Biochemist: The target is a C-type lysozyme inhibitor domain-containing protein from Metallibacterium scheffleri, possibly just one domain of it. The binder is a nanobody of 126 residues.

Target sequence: MRVDWADNRCAAQTGVGTAKFIWQVAQPVKGSTELYVRSPPGPQTLFAAGGQQGSAVTGAWVQAGQEFTLRTHDGRELAIVRMRYTPCQ

Starting nanobody: EVQLVESGGGLVQPGGSLRLSCAASGRTSSLYTMAWFRQAPGQEREFVAGILLSYDTPLYADSVRGRFTNSRDNSKNTLYLQMNSLRAEDTAVYYCAASDREPGVALGGGPGFDYWGQGTLVTVSS

Computed backbone of the complex, before any changes:
């Protein structure tokens, strides 16, 4: 799973932003793949879904430290990403 | 173009049940996802339940899992939402939404959905 800030957010502009997620699962999946978000230690919330592959653009609510987990419909964890602000250029 | 028409909203007591319908018309063969969203007064619109049409797999927000069930009529392009064990916090305007975007759709406030119905009000009150 790959993630980038869609609004070019960087470390000098803290707060909330927009992110783009792209994923492709190498192993065959039955049913959906599901992307969950949480602000640790809080609960996970279903944010996006796809199939063998997917992409999603968030609204302007993503913060550094939020955790995005890709799972199969039956609950198998495929990937996890913790959001970080990138250095400004 | 796709048109979505919701029906089945109403007033119900806590613990009661309702069945919402969403009839889709127009270029429905291009759709990849159908979903239900809801919005209570003063709240952001939130995802309730959906289905990825190619995978025929239902998706549920955690707040409704086990209580609400999605289903489809294969011949009518109609999405149903069976709502059981209703609670006061389920009170909202319920919207049907659809997306013709290929796999992967953001489910949050619905930015990946281009087609929306007018909504149907569900009130759960003692």
């Amino acid at each position: 799973m790959r993630v980038d800030w869609a609004d070019n957010r960087c470390a000098a502009q803290t707060g909330v932003g927009t992110a783009k997620f792209i994923w492709q699962v190498a192993q065959p999946v039955k049913g959906s793949t599901e992307l969950y978000v949480r602000s640790p230690p809080g609960p996970q919330t279903l944010f996006a879904a796809g199939g063998q592959q997917g992409s999603a653009v968030t609204g302007a609510w993503v913060q550094a430290g939020q955790e995005f987990t890709l799972r199969t419909h039956d609950g198998r964890e495929l990937a996890i990403v913790r959001m970080r602000y990138t250095p400004c250029q | 173009e796709v048109q979505l028409v919701e029906s089945g909203g109403g007033l119900v007591q806590p613990g009661g049940s309702l069945r919402l319908s969403c009839a889709a018309s127009g270029r429905t063969s291009s759709l990849y996802t159908m979903a239900w969203f809801r919005q209570a007064p003063g709240q952001e619109r939130e995802f309730v339940a959906g289905i990825l049409l190619s995978y025929d797999t239902p998706l549920y927000a955690d707040s409704v899992r086990g209580r609400f069930t999605n289903s489809r009529d294969n011949s009518k392009n109609t999405l149903y939402l069976q709502m059981n064990s209703l609670r006061a916090e389920d009170t909202a305007v319920y919207y049907c939404a659809a997306s013709d975007r290929e796999p992967g759709v953001a489910l949050g406030g619905g930015p990946g959905f281009d087609y929306w119905g007018q909504g149907t009000l569900v009130t759960v009150s003692s």

Where is the site?

Structural biologist: It covers the target's strand residues T45 to G50 and Q53 to T58, with W23, E34 and V37, plus loop residues including G31, S32, G59, W61 and H73. Numbering runs sequentially along each chain, with no antibody scheme. Every structure and outcome here is a computed prediction, not a measurement.

Biochemist: Take Y55W+G104R, in the binder's CDR2 and CDR3. Would it hurt the grip on the target?

Structural biologist: The starting design has no reliable pose, so neither old residue has a known contact. Yes, the pair is predicted to weaken binding. The variant has no reliable pose either, which leaves the loss unexplained.

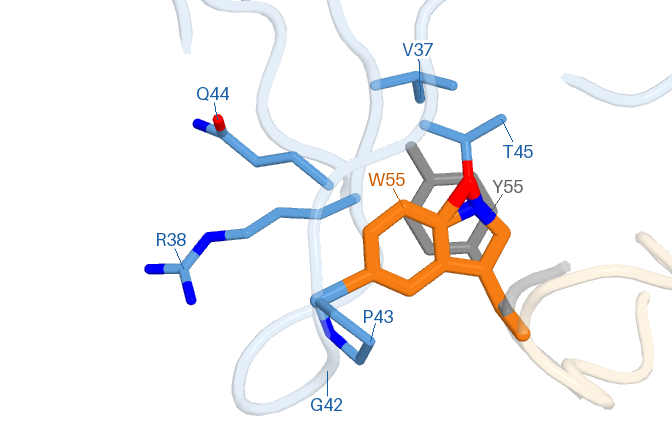
Y55W near the target's V37, R38 and G42 to T45, with the old binder overlaid on the new pose, the old side chain gray, the new one orange and target residues blue. Here and below, any dashes link polar atoms that lie close in one sampled model; a bond that most other predictions lack is treated as absent in the text.

Biochemist: Is complex formation favoured or disfavoured by L107T in CDR3?

Structural biologist: The leucine has no assignable partner. The substitution is predicted to be disfavoured. Threonine is smaller and more polar, but without a dependable pose I can't tie that to any contact.

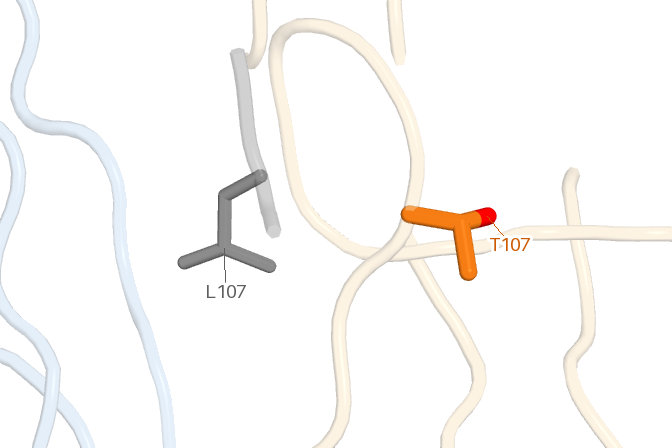
L107T, with the old binder overlaid on the new pose and no target residue near enough to draw.

Biochemist: Does L59R+G104M improve binding, or is it a liability?

Structural biologist: Neither L59 in CDR2 nor G104 can be placed against the target. The pair is a predicted liability. It adds a charge and a long, flexible side chain, and the docking remains uncertain.

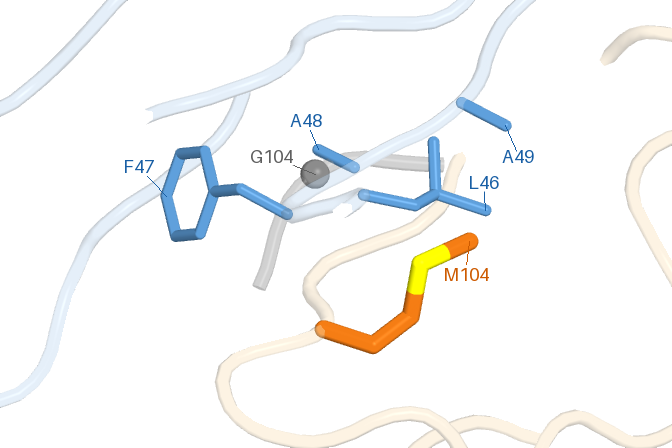
G104M near the target's L46 to A49, with the old binder overlaid on the new pose.

Biochemist: Does P58N in CDR2 give the target a stronger partner than the running best?

Structural biologist: That is still the starting design, where the proline's contacts are unknown. No, a weaker one is predicted. Asparagine allows the backbone more freedom, but no clear interface emerges to explain the result.

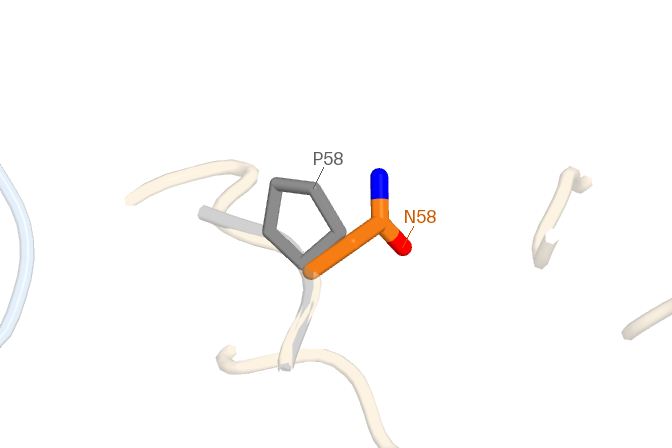
P58N, with no target residue close enough to show.

Biochemist: Would Y55M+G104S hurt the binder's grip?

Structural biologist: It replaces the same unplaced tyrosine and glycine as before. Yes, binding is expected to weaken. The pose stays unresolved, and I can't separate the lost aromatic ring from the added serine.

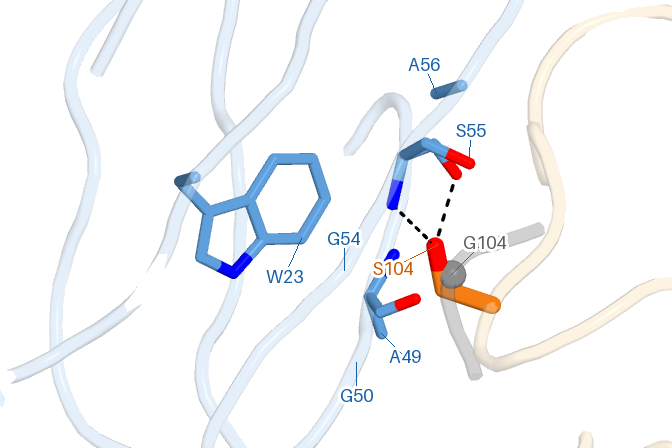
G104S near the target's W23, A49, G50 and G54 to A56.

Biochemist: Is the complex favoured or disfavoured by Y55F+P111T?

Structural biologist: P111 in CDR3, like Y55, has no established contact. The prediction is that the pair is disfavoured. One substitution removes a hydroxyl and the other a backbone restraint, with no trustworthy pose to show which matters.

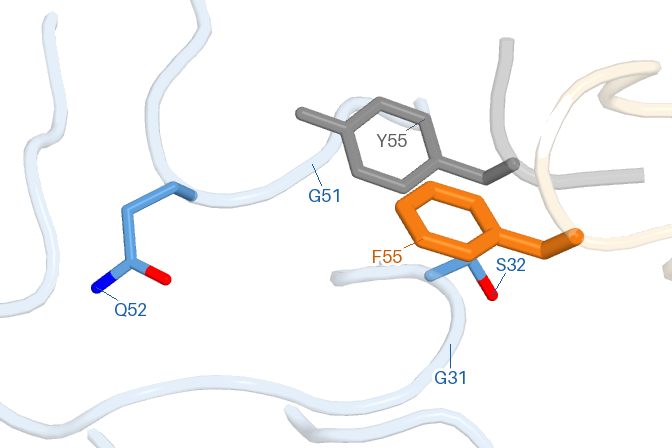
Y55F near the target's G31, S32, G51 and Q52.

Biochemist: Is Y55D+P58L an improvement or a liability?

Structural biologist: Both old residues lie in CDR2, without known partners. It's a predicted liability, again with no settled pose. Every variant that replaces Y55 has fared worse, but each carries a second substitution, so the tyrosine's role isn't isolated.

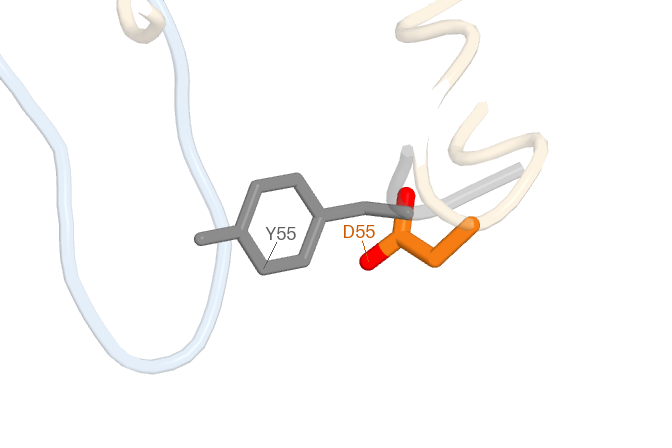
Y55D, with the old binder overlaid on the new pose and no target residue within drawing range.

Biochemist: Does L59K+G108R make a stronger partner?

Structural biologist: I can assign no contacts to L59 or to G108 in CDR3. No, the modelled partner is weaker. Two added positive charges bring no convincing pose, so I can't say what they meet.

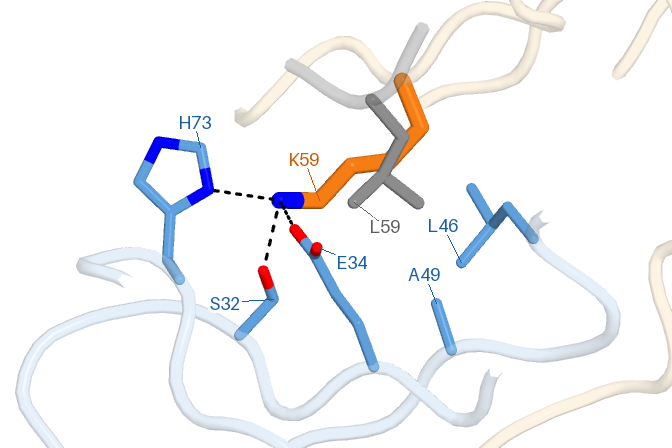
L59K near the target's S32, E34, L46, A49 and H73.

Biochemist: Would V105W+L107S in CDR3 loosen the grip?

Structural biologist: Neither hydrophobic residue has a defined place on the target. Yes, weaker binding is predicted. Enlarging one and making the other small and polar leaves the docking uncertain and the cause unknown.

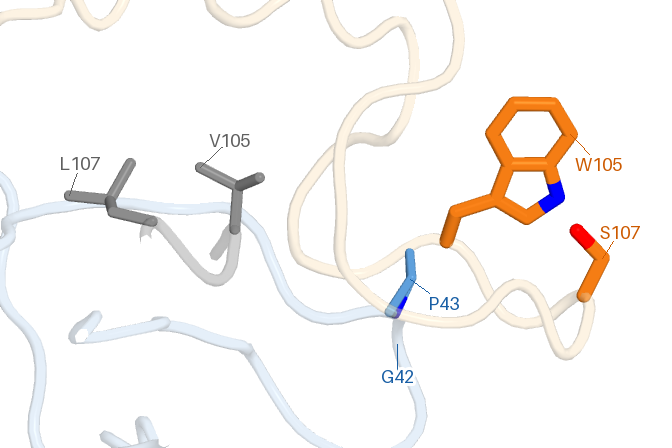
V105W+L107S near the target's G42 and P43, with the old binder overlaid on the new pose.

Biochemist: Is complex formation favoured or disfavoured by L52M in CDR2?

Structural biologist: This leucine's contacts are also undetermined. Neither; predicted binding is about the same. The exchange is conservative and the pose is still unreliable, so the starting design remains the running best.

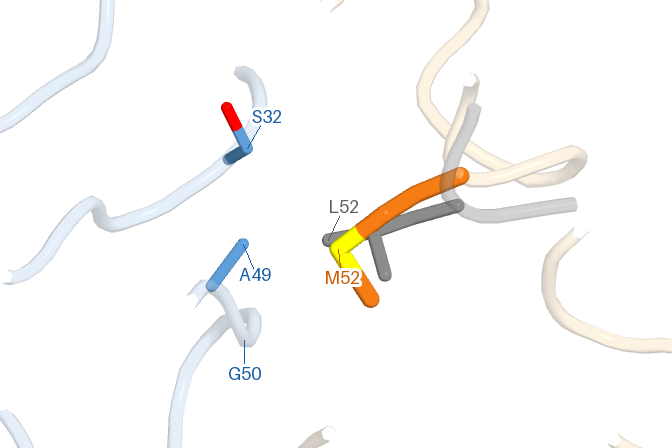
L52M near the target's S32, A49 and G50.

Biochemist: Does P103V+G104V in CDR3 improve binding, or is it a liability?

Structural biologist: The proline and glycine have no known partners. The pair greatly improves predicted binding and becomes the running best. There is now a credible pose: the binder's V104 makes a backbone-to-backbone hydrogen bond with the target's A49, while V103 only brushes the target's A49 and S55.

Valine favours an extended backbone, whereas proline interrupts strand pairing and glycine is very flexible. The pair probably helps CDR3 lie along the target's strand, though neither substitution can take the credit alone.

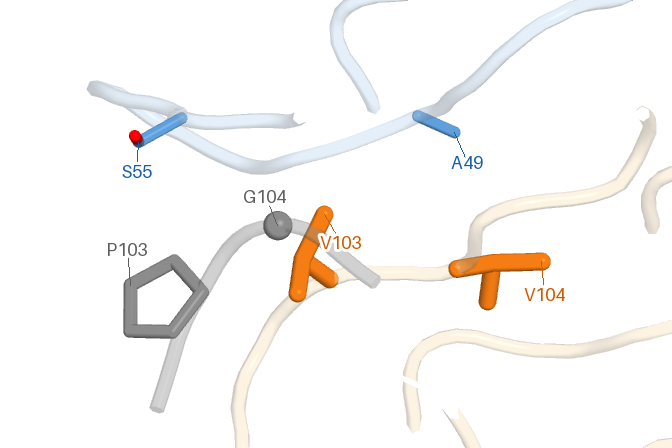
P103V+G104V beside the target's A49 and S55, with the old binder overlaid on the new pose.

Biochemist: On that design, does V103W+L107Y give the target a stronger partner?

Structural biologist: V103 makes just that glancing contact, while L107 rests against the target's T45, F47 and W61 and hydrogen bonds with F47, backbone to backbone. No, a much weaker partner is predicted.

The new W103 lies against the target's W23, G54 and S55 and hydrogen bonds to the S55 backbone, and the binder's V105 gains the target's A56. Y107 touches the target's V37, T45 and F47 but loses W61 and the backbone bond. The two large rings may push the loop out of its fit, costing more than the new contacts return.

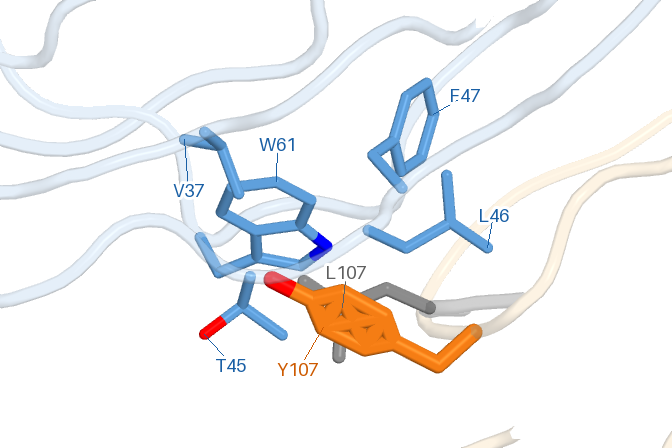
L107Y among the target's V37, T45, L46, F47 and W61.

Biochemist: Would A106F in CDR3 hurt the grip?

Structural biologist: The alanine touches the target's L46 and shares a backbone hydrogen bond with its F47. No, it is predicted to improve binding, and it joins the two valines in the running best.

F106 keeps that bond and spreads across the target's L46, F47, A48 and A49. The small alanines plausibly leave a nonpolar surface that a ring can cover. The binder's V103 also settles against the target's W23. CDR2 gives up some contacts: L52 with the target's G50, L59 with its A49, and Y55's hydrogen bond to its Q52 backbone. The gains apparently outweigh those losses.

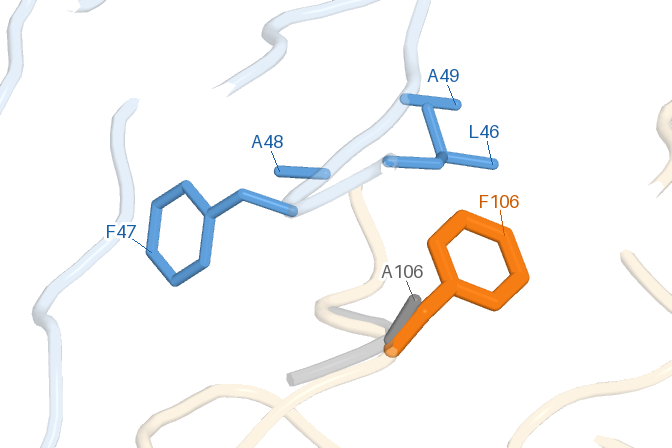
A106F beside the target's L46, F47, A48 and A49.

Biochemist: Is the complex favoured or disfavoured by V103Y+V104I?

Structural biologist: V103 now sits against the target's W23, and V104 holds the backbone bond to its A49. The pair is strongly disfavoured in the prediction and is dropped.

I104 keeps the bond, but Y103 leaves W23 for the target's G54 and S55. The binder's V105 gains the target's A56, while its L52 loses A49. This resembles the shift seen with tryptophan, so I suspect bulk at 103, although the isoleucine may contribute.

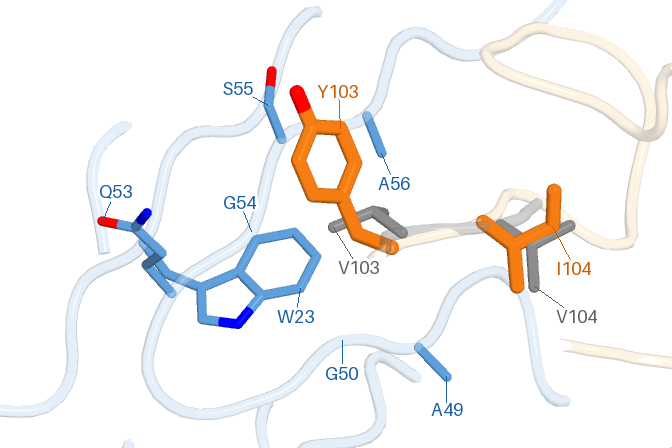
V103Y+V104I near the target's W23, A49, G50 and Q53 to A56.

Biochemist: Does P58T+G110H improve binding, or is it a liability?

Structural biologist: P58 in CDR2 only grazes the target's H73, and G110 in CDR3 makes a backbone hydrogen bond with its V57. The pair improves predicted binding, and both substitutions enter the running best.

T58 still grazes H73 and H110 keeps the same bond, so the contacts don't explain the gain. Replacing glycine might steady CDR3, but that is conjecture, and the threonine could be responsible.

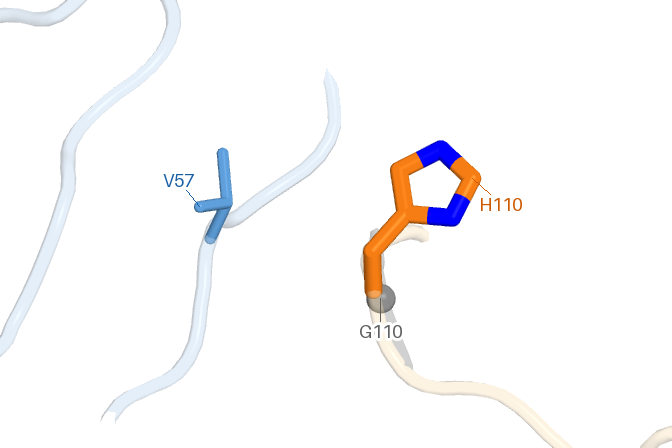
G110H beside the target's V57.

Biochemist: Does T57A+V103H make a stronger partner than the running best?

Structural biologist: The binder's T57, in CDR2, leans on the target's H73, and V103 on its W23. No, a far weaker one is predicted, so neither substitution is kept.

A57 still reaches H73. H103 leaves W23, touches the target's G54 and hydrogen bonds to its S55 backbone, while the binder's L52 again loses the target's A49. All three aromatic replacements at 103 move toward G54 and S55, and all accompany large losses. That suggests a compact residue fits better, though none is tested alone.

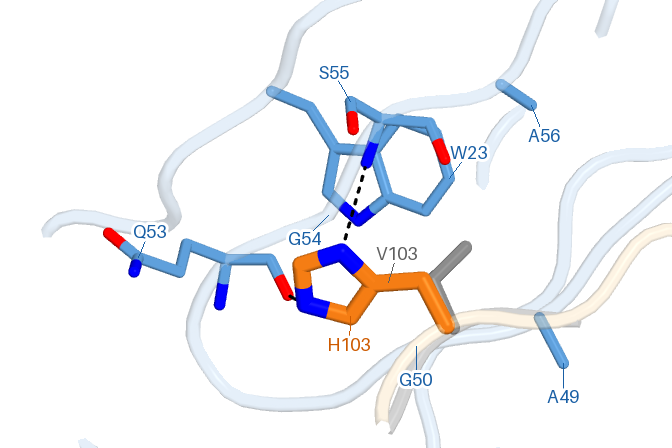
V103H near the target's W23, A49, G50 and Q53 to A56.

Biochemist: Would L107M+G109R in CDR3 hurt the grip?

Structural biologist: L107 nestles against the target's T45, L46, F47 and W61, and G109 lightly touches its V57, T58 and G59. Yes, binding is predicted to weaken, and the running best stands.

M107 keeps the leucine's partners and adds the target's V37, but R109 finds no stable contact. The binder's G108 loses its backbone hydrogen bonds to the target's G59 and W61, and H110 loses its bond to V57. Arginine may prevent the close approach that glycine allows, though the methionine can't be ruled out.

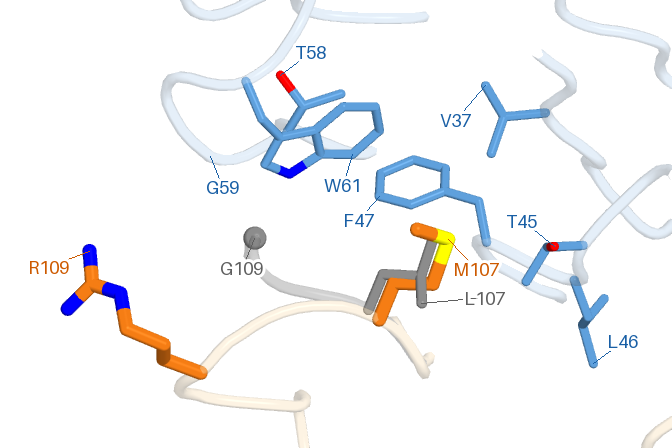
L107M+G109R near the target's V37, T45 to F47, T58, G59 and W61.

Biochemist: Which design is best overall?

Structural biologist: The one carrying P58T+P103V+G104V+A106F+G110H. Its predicted binding is far better than the start's, and its interface is modelled with confidence.

Final nanobody: EVQLVESGGGLVQPGGSLRLSCAASGRTSSLYTMAWFRQAPGQEREFVAGILLSYDTTLYADSVRGRFTNSRDNSKNTLYLQMNSLRAEDTAVYYCAASDREVVVFLGGHPGFDYWGQGTLVTVSS

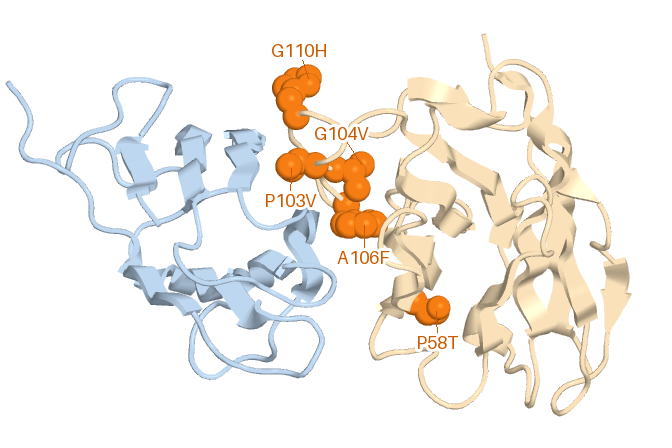
The whole final complex, with the target pale blue, the binder pale orange and side chains that differ from the start as orange spheres.

Biochemist: So what does this target want from a binder?

Structural biologist: The predictions favour a CDR3 that hydrogen bonds through its backbone: binder position 104 to the target's A49, 106 to F47, 108 to G59 and W61, and 110 to V57. Valines suit 103 and 104, with glycines retained at 108 and 109. Histidine is accommodated at 110, with no side-chain role evident.

Nonpolar packing accompanies those bonds. The binder's V103 meets the target's W23, V105 meets its F47, and L107 covers T45 to F47 and W61. Phenylalanine at 106, lying across the target's L46 to A49, is the one gain traced to a single substitution.

CDR2 supports this with L52 on the target's A49, Y55 on its G31, S32, G50 and G51, T57 on its H73, and L59 on its E34 and L46. The binder's own framework F47 also touches the target's L46.

The predictions argue against aromatic rings at 103 and, less firmly, tyrosine at 107 or arginine at 109, all judged from paired substitutions. Here, extra side-chain contacts do not appear to pay when the backbone hydrogen bonds are lost.